Mutating a helical minibinder against a cupin barrel protein

A tryptophan on a β-strand was the most distinctive residue of the site on the target, a Cupin 2 conserved barrel domain-containing protein. The binder, 75 residues long, faced this site with its first two helices and the loop between them.

Target sequence: MKKPFRYFKDLRGEIQKFSCKGAEFNLIFTKKGAYRSGDVHKSAQYDIILKGGFEITMRKGKKNVKIRAGKNRLVVIPKNTPHLFRAMKDSVMIEWWDGKFEAAYYMPYRKIVEESIARAKKGR

Starting binder sequence: SSRRELLEAFVSAFNLLLQLGPEARKPLIGVTHRLVEAFGDSERDRIRELRREARRSDSENAPAVLKILDDYFRR

The two are predicted to dock like this:
Amino acid sequence: MKKPFRYFKDLRGEIQKFSCKGAEFNLIFTKKGAYRSGDVHKSAQYDIILKGGFEITMRKGKKNVKIRAGKNRLVVIPKNTPHLFRAMKDSVMIEWWDGKFEAAYYMPYRKIVEESIARAKKGR
Amino acid sequence: SSRRELLEAFVSAFNLLLQLGPEARKPLIGVTHRLVEAFGDSERDRIRELRREARRSDSENAPAVLKILDDYFRR
Repeated sequence: MKKPFRYFKDLRGEIQKFSCKGAEFNLIFTKKGAYRSGDVHKSAQYDIILKGGFEITMRKGKKNVKIRAGKNRLVVIPKNTPHLFRAMKDSVMIEWWDGKFEAAYYMPYRKIVEESIARAKKGR
Repeated sequence: SSRRELLEAFVSAFNLLLQLGPEARKPLIGVTHRLVEAFGDSERDRIRELRREARRSDSENAPAVLKILDDYFRR
């Protein structure tokens, strides 16, 4: 059985994760310029920025809608809304969902995330 | 520790959401459930403090979280 508390680290920073019975709650550290997400959920997603800030792109219909969120802002990503996060500075956020956690990639955004990770590795 | 950092982040979220308007009620309920599930037994005094904060609050969001917290401490 998986531990309910898990820890993940890569070049972008780290994720401290609690998971129990499909419910998930994350504390996420992200370095300036790094991308996260590129996915979509069947449940609404909630994020609160504790430090720094993010540019958040959401696919609403055929349009990419961008918002910026800084410290102490509640961000709501509606269900079935592909989203992409880019840290505008070193940032800390928490996130959780209204319902069970599941994810699918939204490839137009996920490609951006993956290419950004690949470029960071090569530039080292 | 990672566990302590996650706890304090959840507590920060609870306090922020409690003071926001009714649009924060649903996410606040979610945070409260996660706090109880992840930390109820190991950080019981910290969770009890959140119940005290909710009892002192005049936020319209307070009754929803008090139901969860009162149920937890009744057990």

All structures and effects on binding described here were computed, not measured. Each mutant was built from the working design, the best one found up to that point, and was compared with it.

1. P27W ranked far worse than the starting design. The binder's P27, in the loop between the helices, had rested against target Y46 and W96 and made a backbone hydrogen bond to W96. The mutant had no reliable pose. Tryptophan is much bulkier than proline and leaves the backbone freer, and either difference could have disturbed the loop.

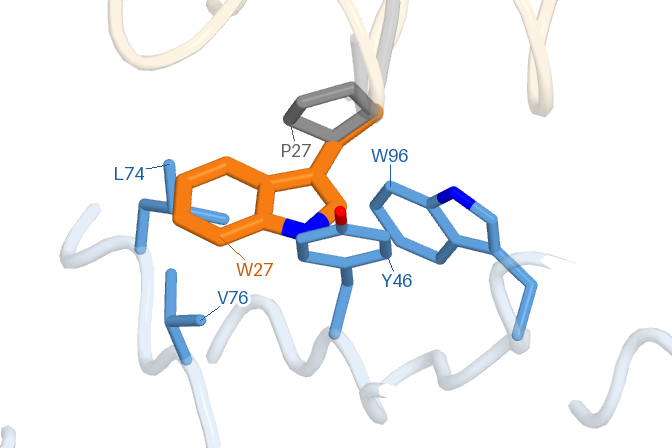
P27W overlaid on the earlier pose near target Y46, L74 and W96, with the old side chain gray, the new one orange and target residues blue. Each close-up shows one of several predicted models, with close polar atoms joined by dashes; only those that persist from model to model count as bonds in the text.

2. L6W + A13Y underperformed badly in silico. On binder helix 1, L6 had lain against target F5, F18 and L27, while A13 met target I94. No convincing complex was predicted. Two large rings on the contact face may have crowded the helix off the strands, although the loss could not be assigned to either one.

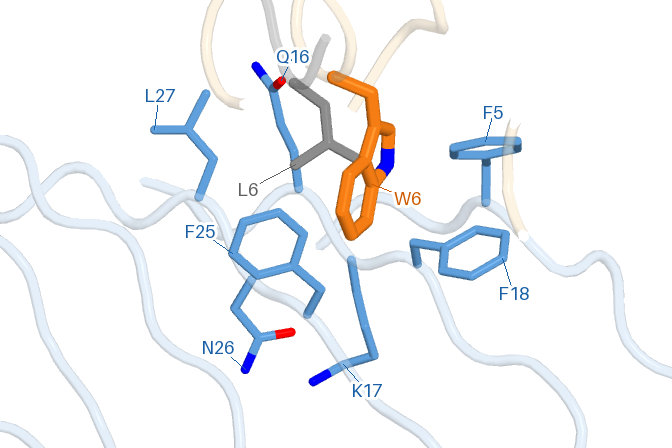
L6W overlaid on the earlier pose, among target residues including F5, F18, F25 and L27.

3. L16Y + G30N also ranked far worse. Binder L16, on helix 1, had contacted target I48 and N72, and G30, on helix 2, had only grazed target W96. Both replacements added bulk and a polar group, which may have been hard to accommodate, but the placement of the mutant was too uncertain to show this.

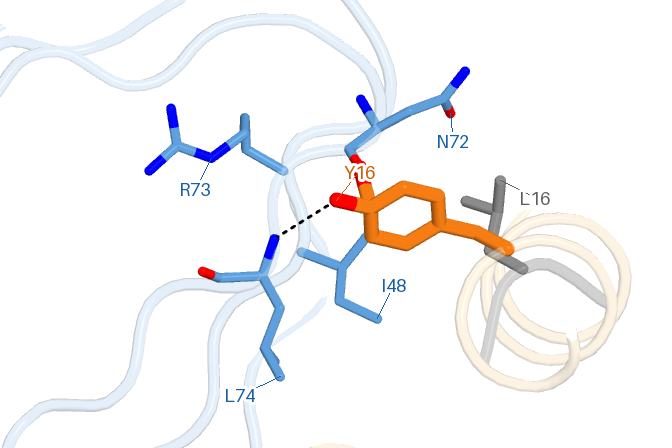
L16Y beside target I48, N72, R73 and L74.

4. P27M ranked worse, and the binder adopted a different pose. The methionine touched target F25 and W96, but the proline's contact with target Y46 and its backbone hydrogen bond to W96 were gone. A flexible hydrophobic chain could evidently reach the aromatic surface without holding the loop as proline had.

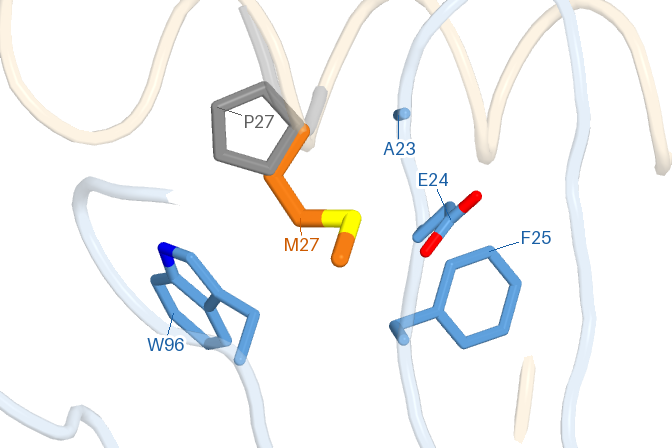
P27M near target F25 and W96, with the old binder overlaid on the new pose.

5. With L6K + E37A, the ranking fell sharply. Binder L6 had been engaged with target F5, F18 and L27, whereas E37, on helix 2, had merely brushed target F18. The binder settled elsewhere, and neither new residue kept a stable contact. Placing a charge among hydrophobic side chains was a plausible cause, though the lysine was not tested alone.

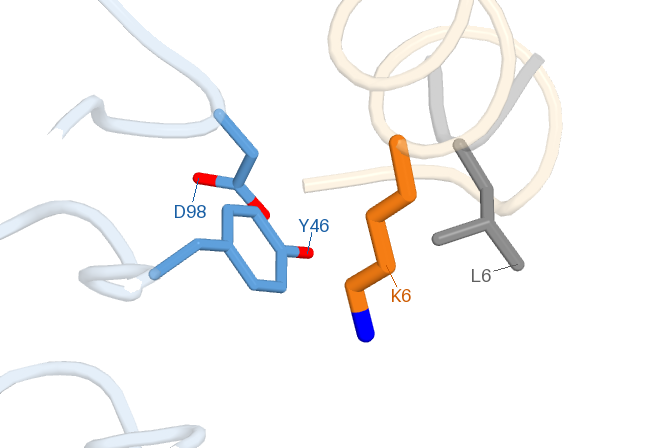
L6K with target Y46 and D98, the old binder overlaid on the new pose.

6. F39A underperformed by a wide margin in silico. Binder F39, in the loop after helix 2, had leaned on target F5, and the mutant could not be placed with confidence. Cutting the ring back to a methyl group presumably removed that aromatic contact and may also have loosened the binder's own packing.

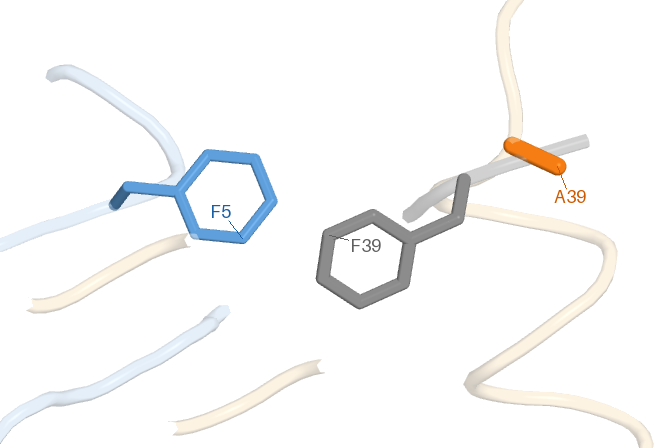
F39A overlaid on the earlier pose beside target F5.

7. L16M ranked far worse. The leucine's contacts with target I48 and N72 gave way to an uncertain pose, even though methionine is hydrophobic and similar in size. The contacts did not explain so large an effect, but it was consistent with a need for leucine's compact, branched shape.

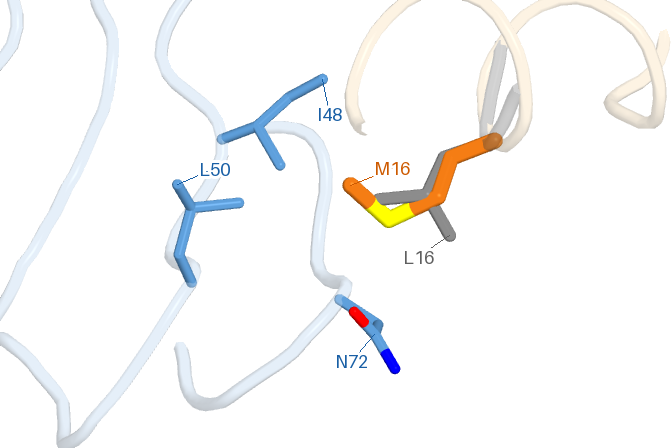
L16M beside target I48, L50 and N72.

8. F10Q likewise fell far below the working design. On binder helix 1, F10 had packed against target F25, and with glutamine no dependable pose emerged. A polar amide was probably a poor substitute for a ring that could shield an aromatic neighbour from water.

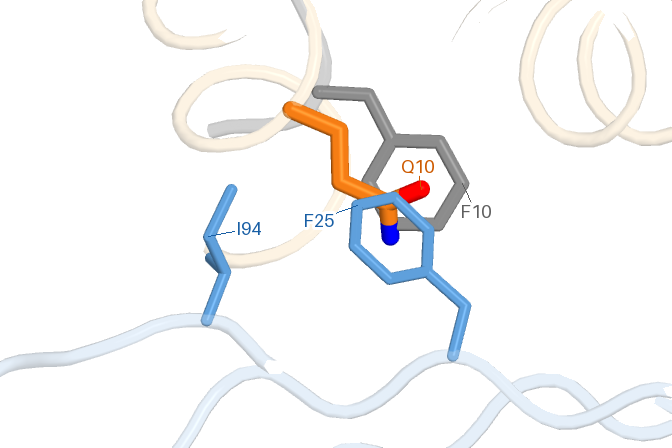
F10Q overlaid on the earlier pose near target F25 and I94.

9. S2T strongly outperformed the starting design in silico and became the working design. At the beginning of binder helix 1, the serine had touched target Q16, and the threonine did the same. Threonine keeps the hydroxyl and adds a methyl group, which might have improved the fit or steadied the end of the helix. The unchanged contact did not account for the size of the gain.

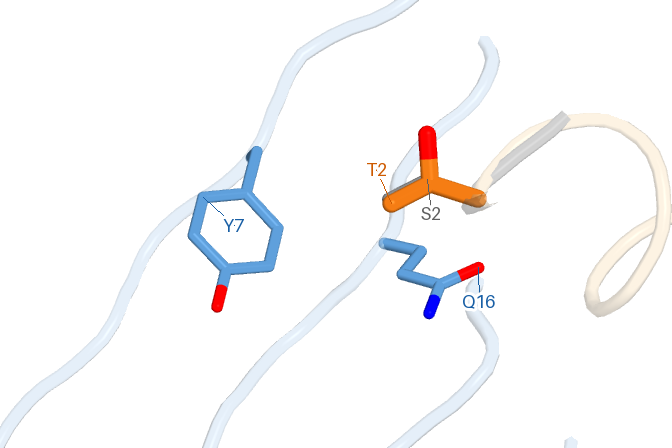
S2T beside target Y7 and Q16.

10. A38V ranked far worse than the S2T design. In that design, A38 on binder helix 2 nestled among target F5, F18 and F25. With valine the pose shifted and the position had no lasting contact. Binder R3 also lost target F5, and binder L6 lost target F5 and F25. Two extra methyl groups seemed too much for this space, and valine's β-branching is also less suited to a helix.

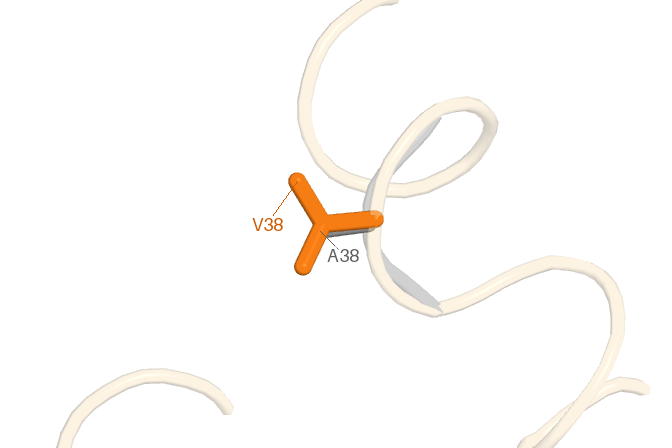
A38V with the old binder overlaid on the new pose, where no target residue is near enough to be drawn.

11. R3K + V31Q ranked better, and both mutations joined S2T in the working design. On binder helix 1, R3 had touched target F5, but the lysine found no regular partner. On helix 2, V31 had contacted target W96, and the longer glutamine reached both W96 and F25. Although polar at its tip, glutamine can lay its methylene groups and flat amide against aromatic rings.

The pose shifted as well. Binder T2 exchanged its packing on target Q16 for a hydrogen bond and gained target F18. Binder E5 gave up its own hydrogen bond to Q16 and met target L27, while binder L6 left target F5. The improvement belonged to the pair, since neither mutation was tested separately.

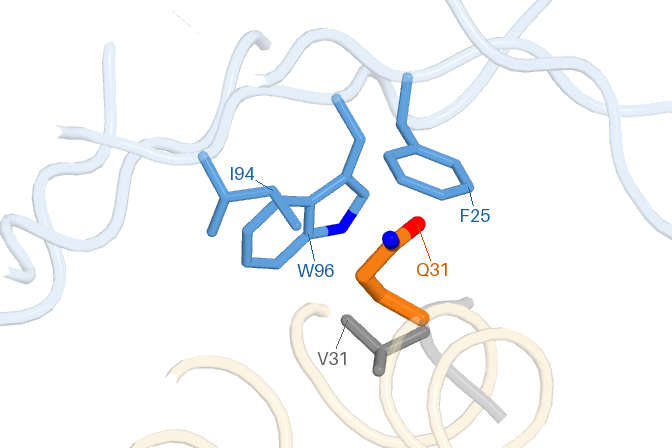
V31Q beside target F25, I94 and W96.

12. K3R + Q31I underperformed the new working design in silico. The binder took up a different pose, in which the restored arginine only skimmed target M1 in place of the disengaged lysine. Isoleucine at binder position 31 kept target F25 but traded W96 for I94. Losing the tryptophan contact may have mattered, though the arginine could also have contributed.

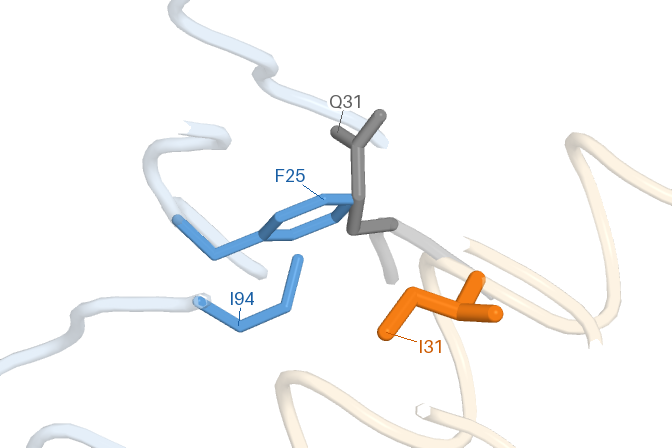
Q31I near target F25 and I94, with the old binder overlaid on the new pose.

13. A9E + L35F ranked far worse. Binder A9, on helix 1, had sat against target L50 and I94, and L35, on helix 2, against target F25 and I94. The mutant gave no trustworthy pose. One mutation brought a carboxylate to a hydrophobic patch and the other a larger, rigid ring, so either might have disrupted the packing around I94.

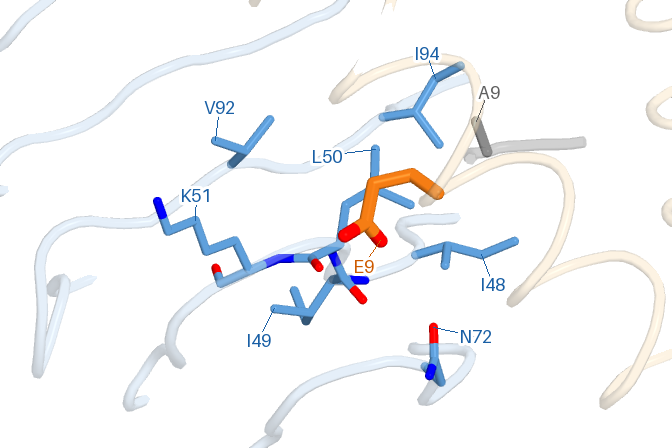
A9E overlaid on the earlier pose, among target residues including I48, L50, V92 and I94.

14. For A9S + Q31E, the ranking was again far worse. In a different pose, binder position 9 left target L50 and I94 for Y46 and W96, forming a backbone hydrogen bond to the latter. Position 31 lost target F25 and W96 and made only glancing contact with target L74. Both side chains had become more polar with little change in size, which suggested that this surface tolerated added polarity poorly at one or both positions.

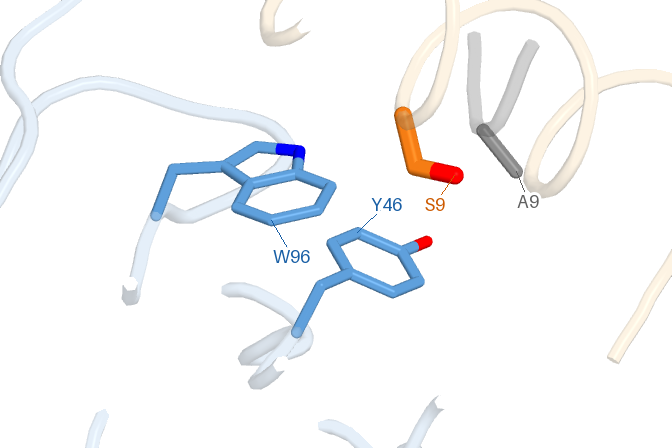
A9S near target Y46 and W96, with the old binder overlaid on the new pose.

15. P27I underperformed greatly in silico. In the working design, the binder's proline still touched target Y46 and made its backbone hydrogen bond to W96, whereas the mutant had no credible pose. Tryptophan, methionine and isoleucine had all ranked below proline, pointing to its compact ring and restricted backbone as more important than hydrophobicity alone.

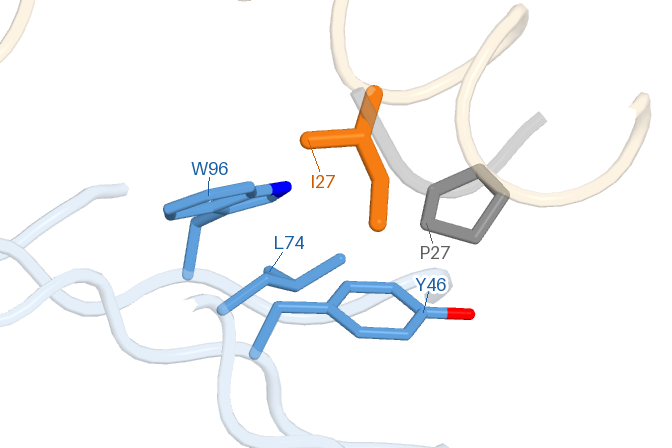
P27I overlaid on the earlier pose near target Y46, L74 and W96.

16. E8P + R34P ranked far worse. Binder E8 had made only marginal contact with target L50, but R34 had stretched along target C20, K21 and A23. No pose could be assigned with confidence. Proline lacks the amide hydrogen needed within a helix, so these mutations probably distorted one or both helices, besides removing the arginine's reach.

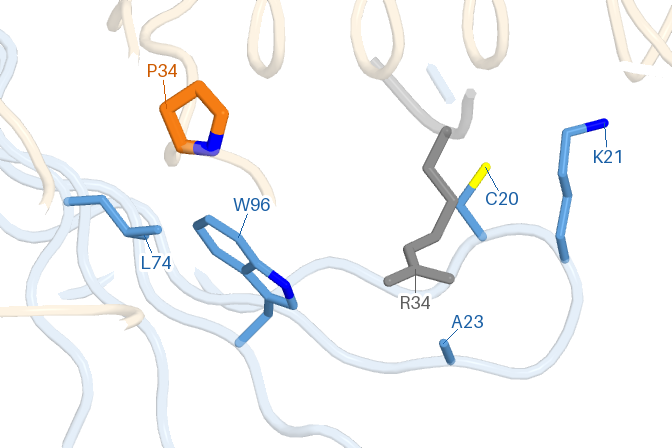
R34P overlaid on the earlier pose, with target C20, K21, A23, L74 and W96.

17. A13R + A38I dropped far down the ranking. The two binder alanines had only lightly touched the target, A13 at I48 and A38 at M1, yet the mutant lacked a reliable pose. Every enlargement tried at either position had ranked far worse, so light contact did not necessarily mean spare room. Only for position 38 had a single mutant supported that reading.

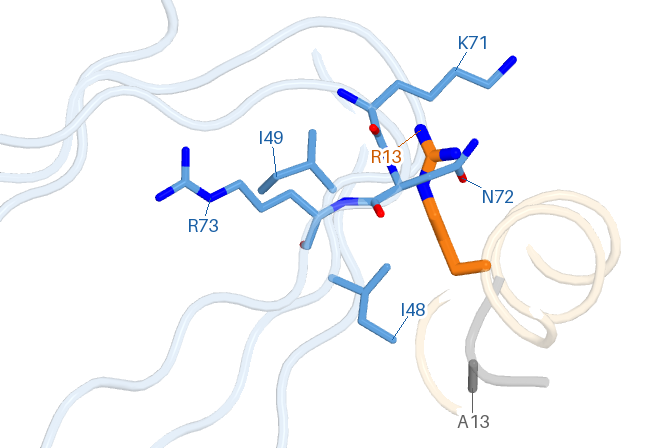
A13R overlaid on the earlier pose near target I48, N72 and R73.

18. E5I + E37K ranked far worse than the working design. Binder E5 had lain against target L27 and F29, and binder E37 had packed against target K21 and formed a salt bridge with it. The predicted placement was uncertain. Reversing the charge beside K21 would be expected to turn attraction into repulsion, but the effect of the isoleucine could not be separated from this.

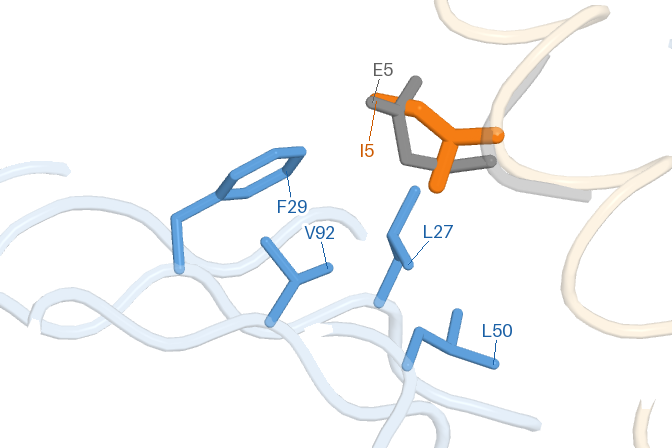
E5I beside target L27, F29, L50 and V92.

The best design overall was S2T + R3K + V31Q, reached with mutant 11. It ranked far better than the starting design, and its interface was predicted with confidence.

Final binder sequence: STKRELLEAFVSAFNLLLQLGPEARKPLIGQTHRLVEAFGDSERDRIRELRREARRSDSENAPAVLKILDDYFRR

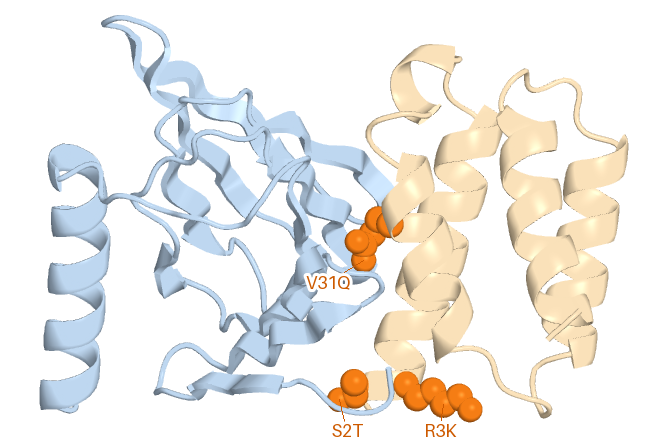
The final complex, with the target pale blue, the binder pale orange and the side chains that differ from the start shown as orange spheres.

The predictions favored a binder that covered the target's hydrophobic strands with closely fitted side chains of modest size. On binder helix 1, L6 covered target M1, F18 and F25, the small A9 fitted against L50 and I94, and L16 met I48 and L74. On helix 2, binder L28, Q31 and L35 spread across target L74, W96, F25 and I94. Between the helices, proline was preferred at binder position 27, against target Y46 and with a backbone hydrogen bond to W96.

Around this core, the favored design used polar side chains. Threonine at binder position 2, the only single mutation to improve the ranking, ended up hydrogen-bonded to target Q16, and binder S12 bonded to target N72. Binder E5 lay over target L27 and F29, while binder H33, R34 and E37 gathered around target K21, with E37 supplying the opposite charge. Lysine at binder position 3 and glutamine at 31 were favored as a pair.

The predictions argued against replacing binder L16 or P27 and against enlarging A38. They also disfavored removing the rings of binder F10 and F39, although these were tested only in the starting design and were not among the final contacts. With less certainty, because the mutations came in pairs, they disfavored bulk at binder positions 6, 13 and 35, charge at 6, 9 and 31, proline within the helices, and a positive residue facing target K21.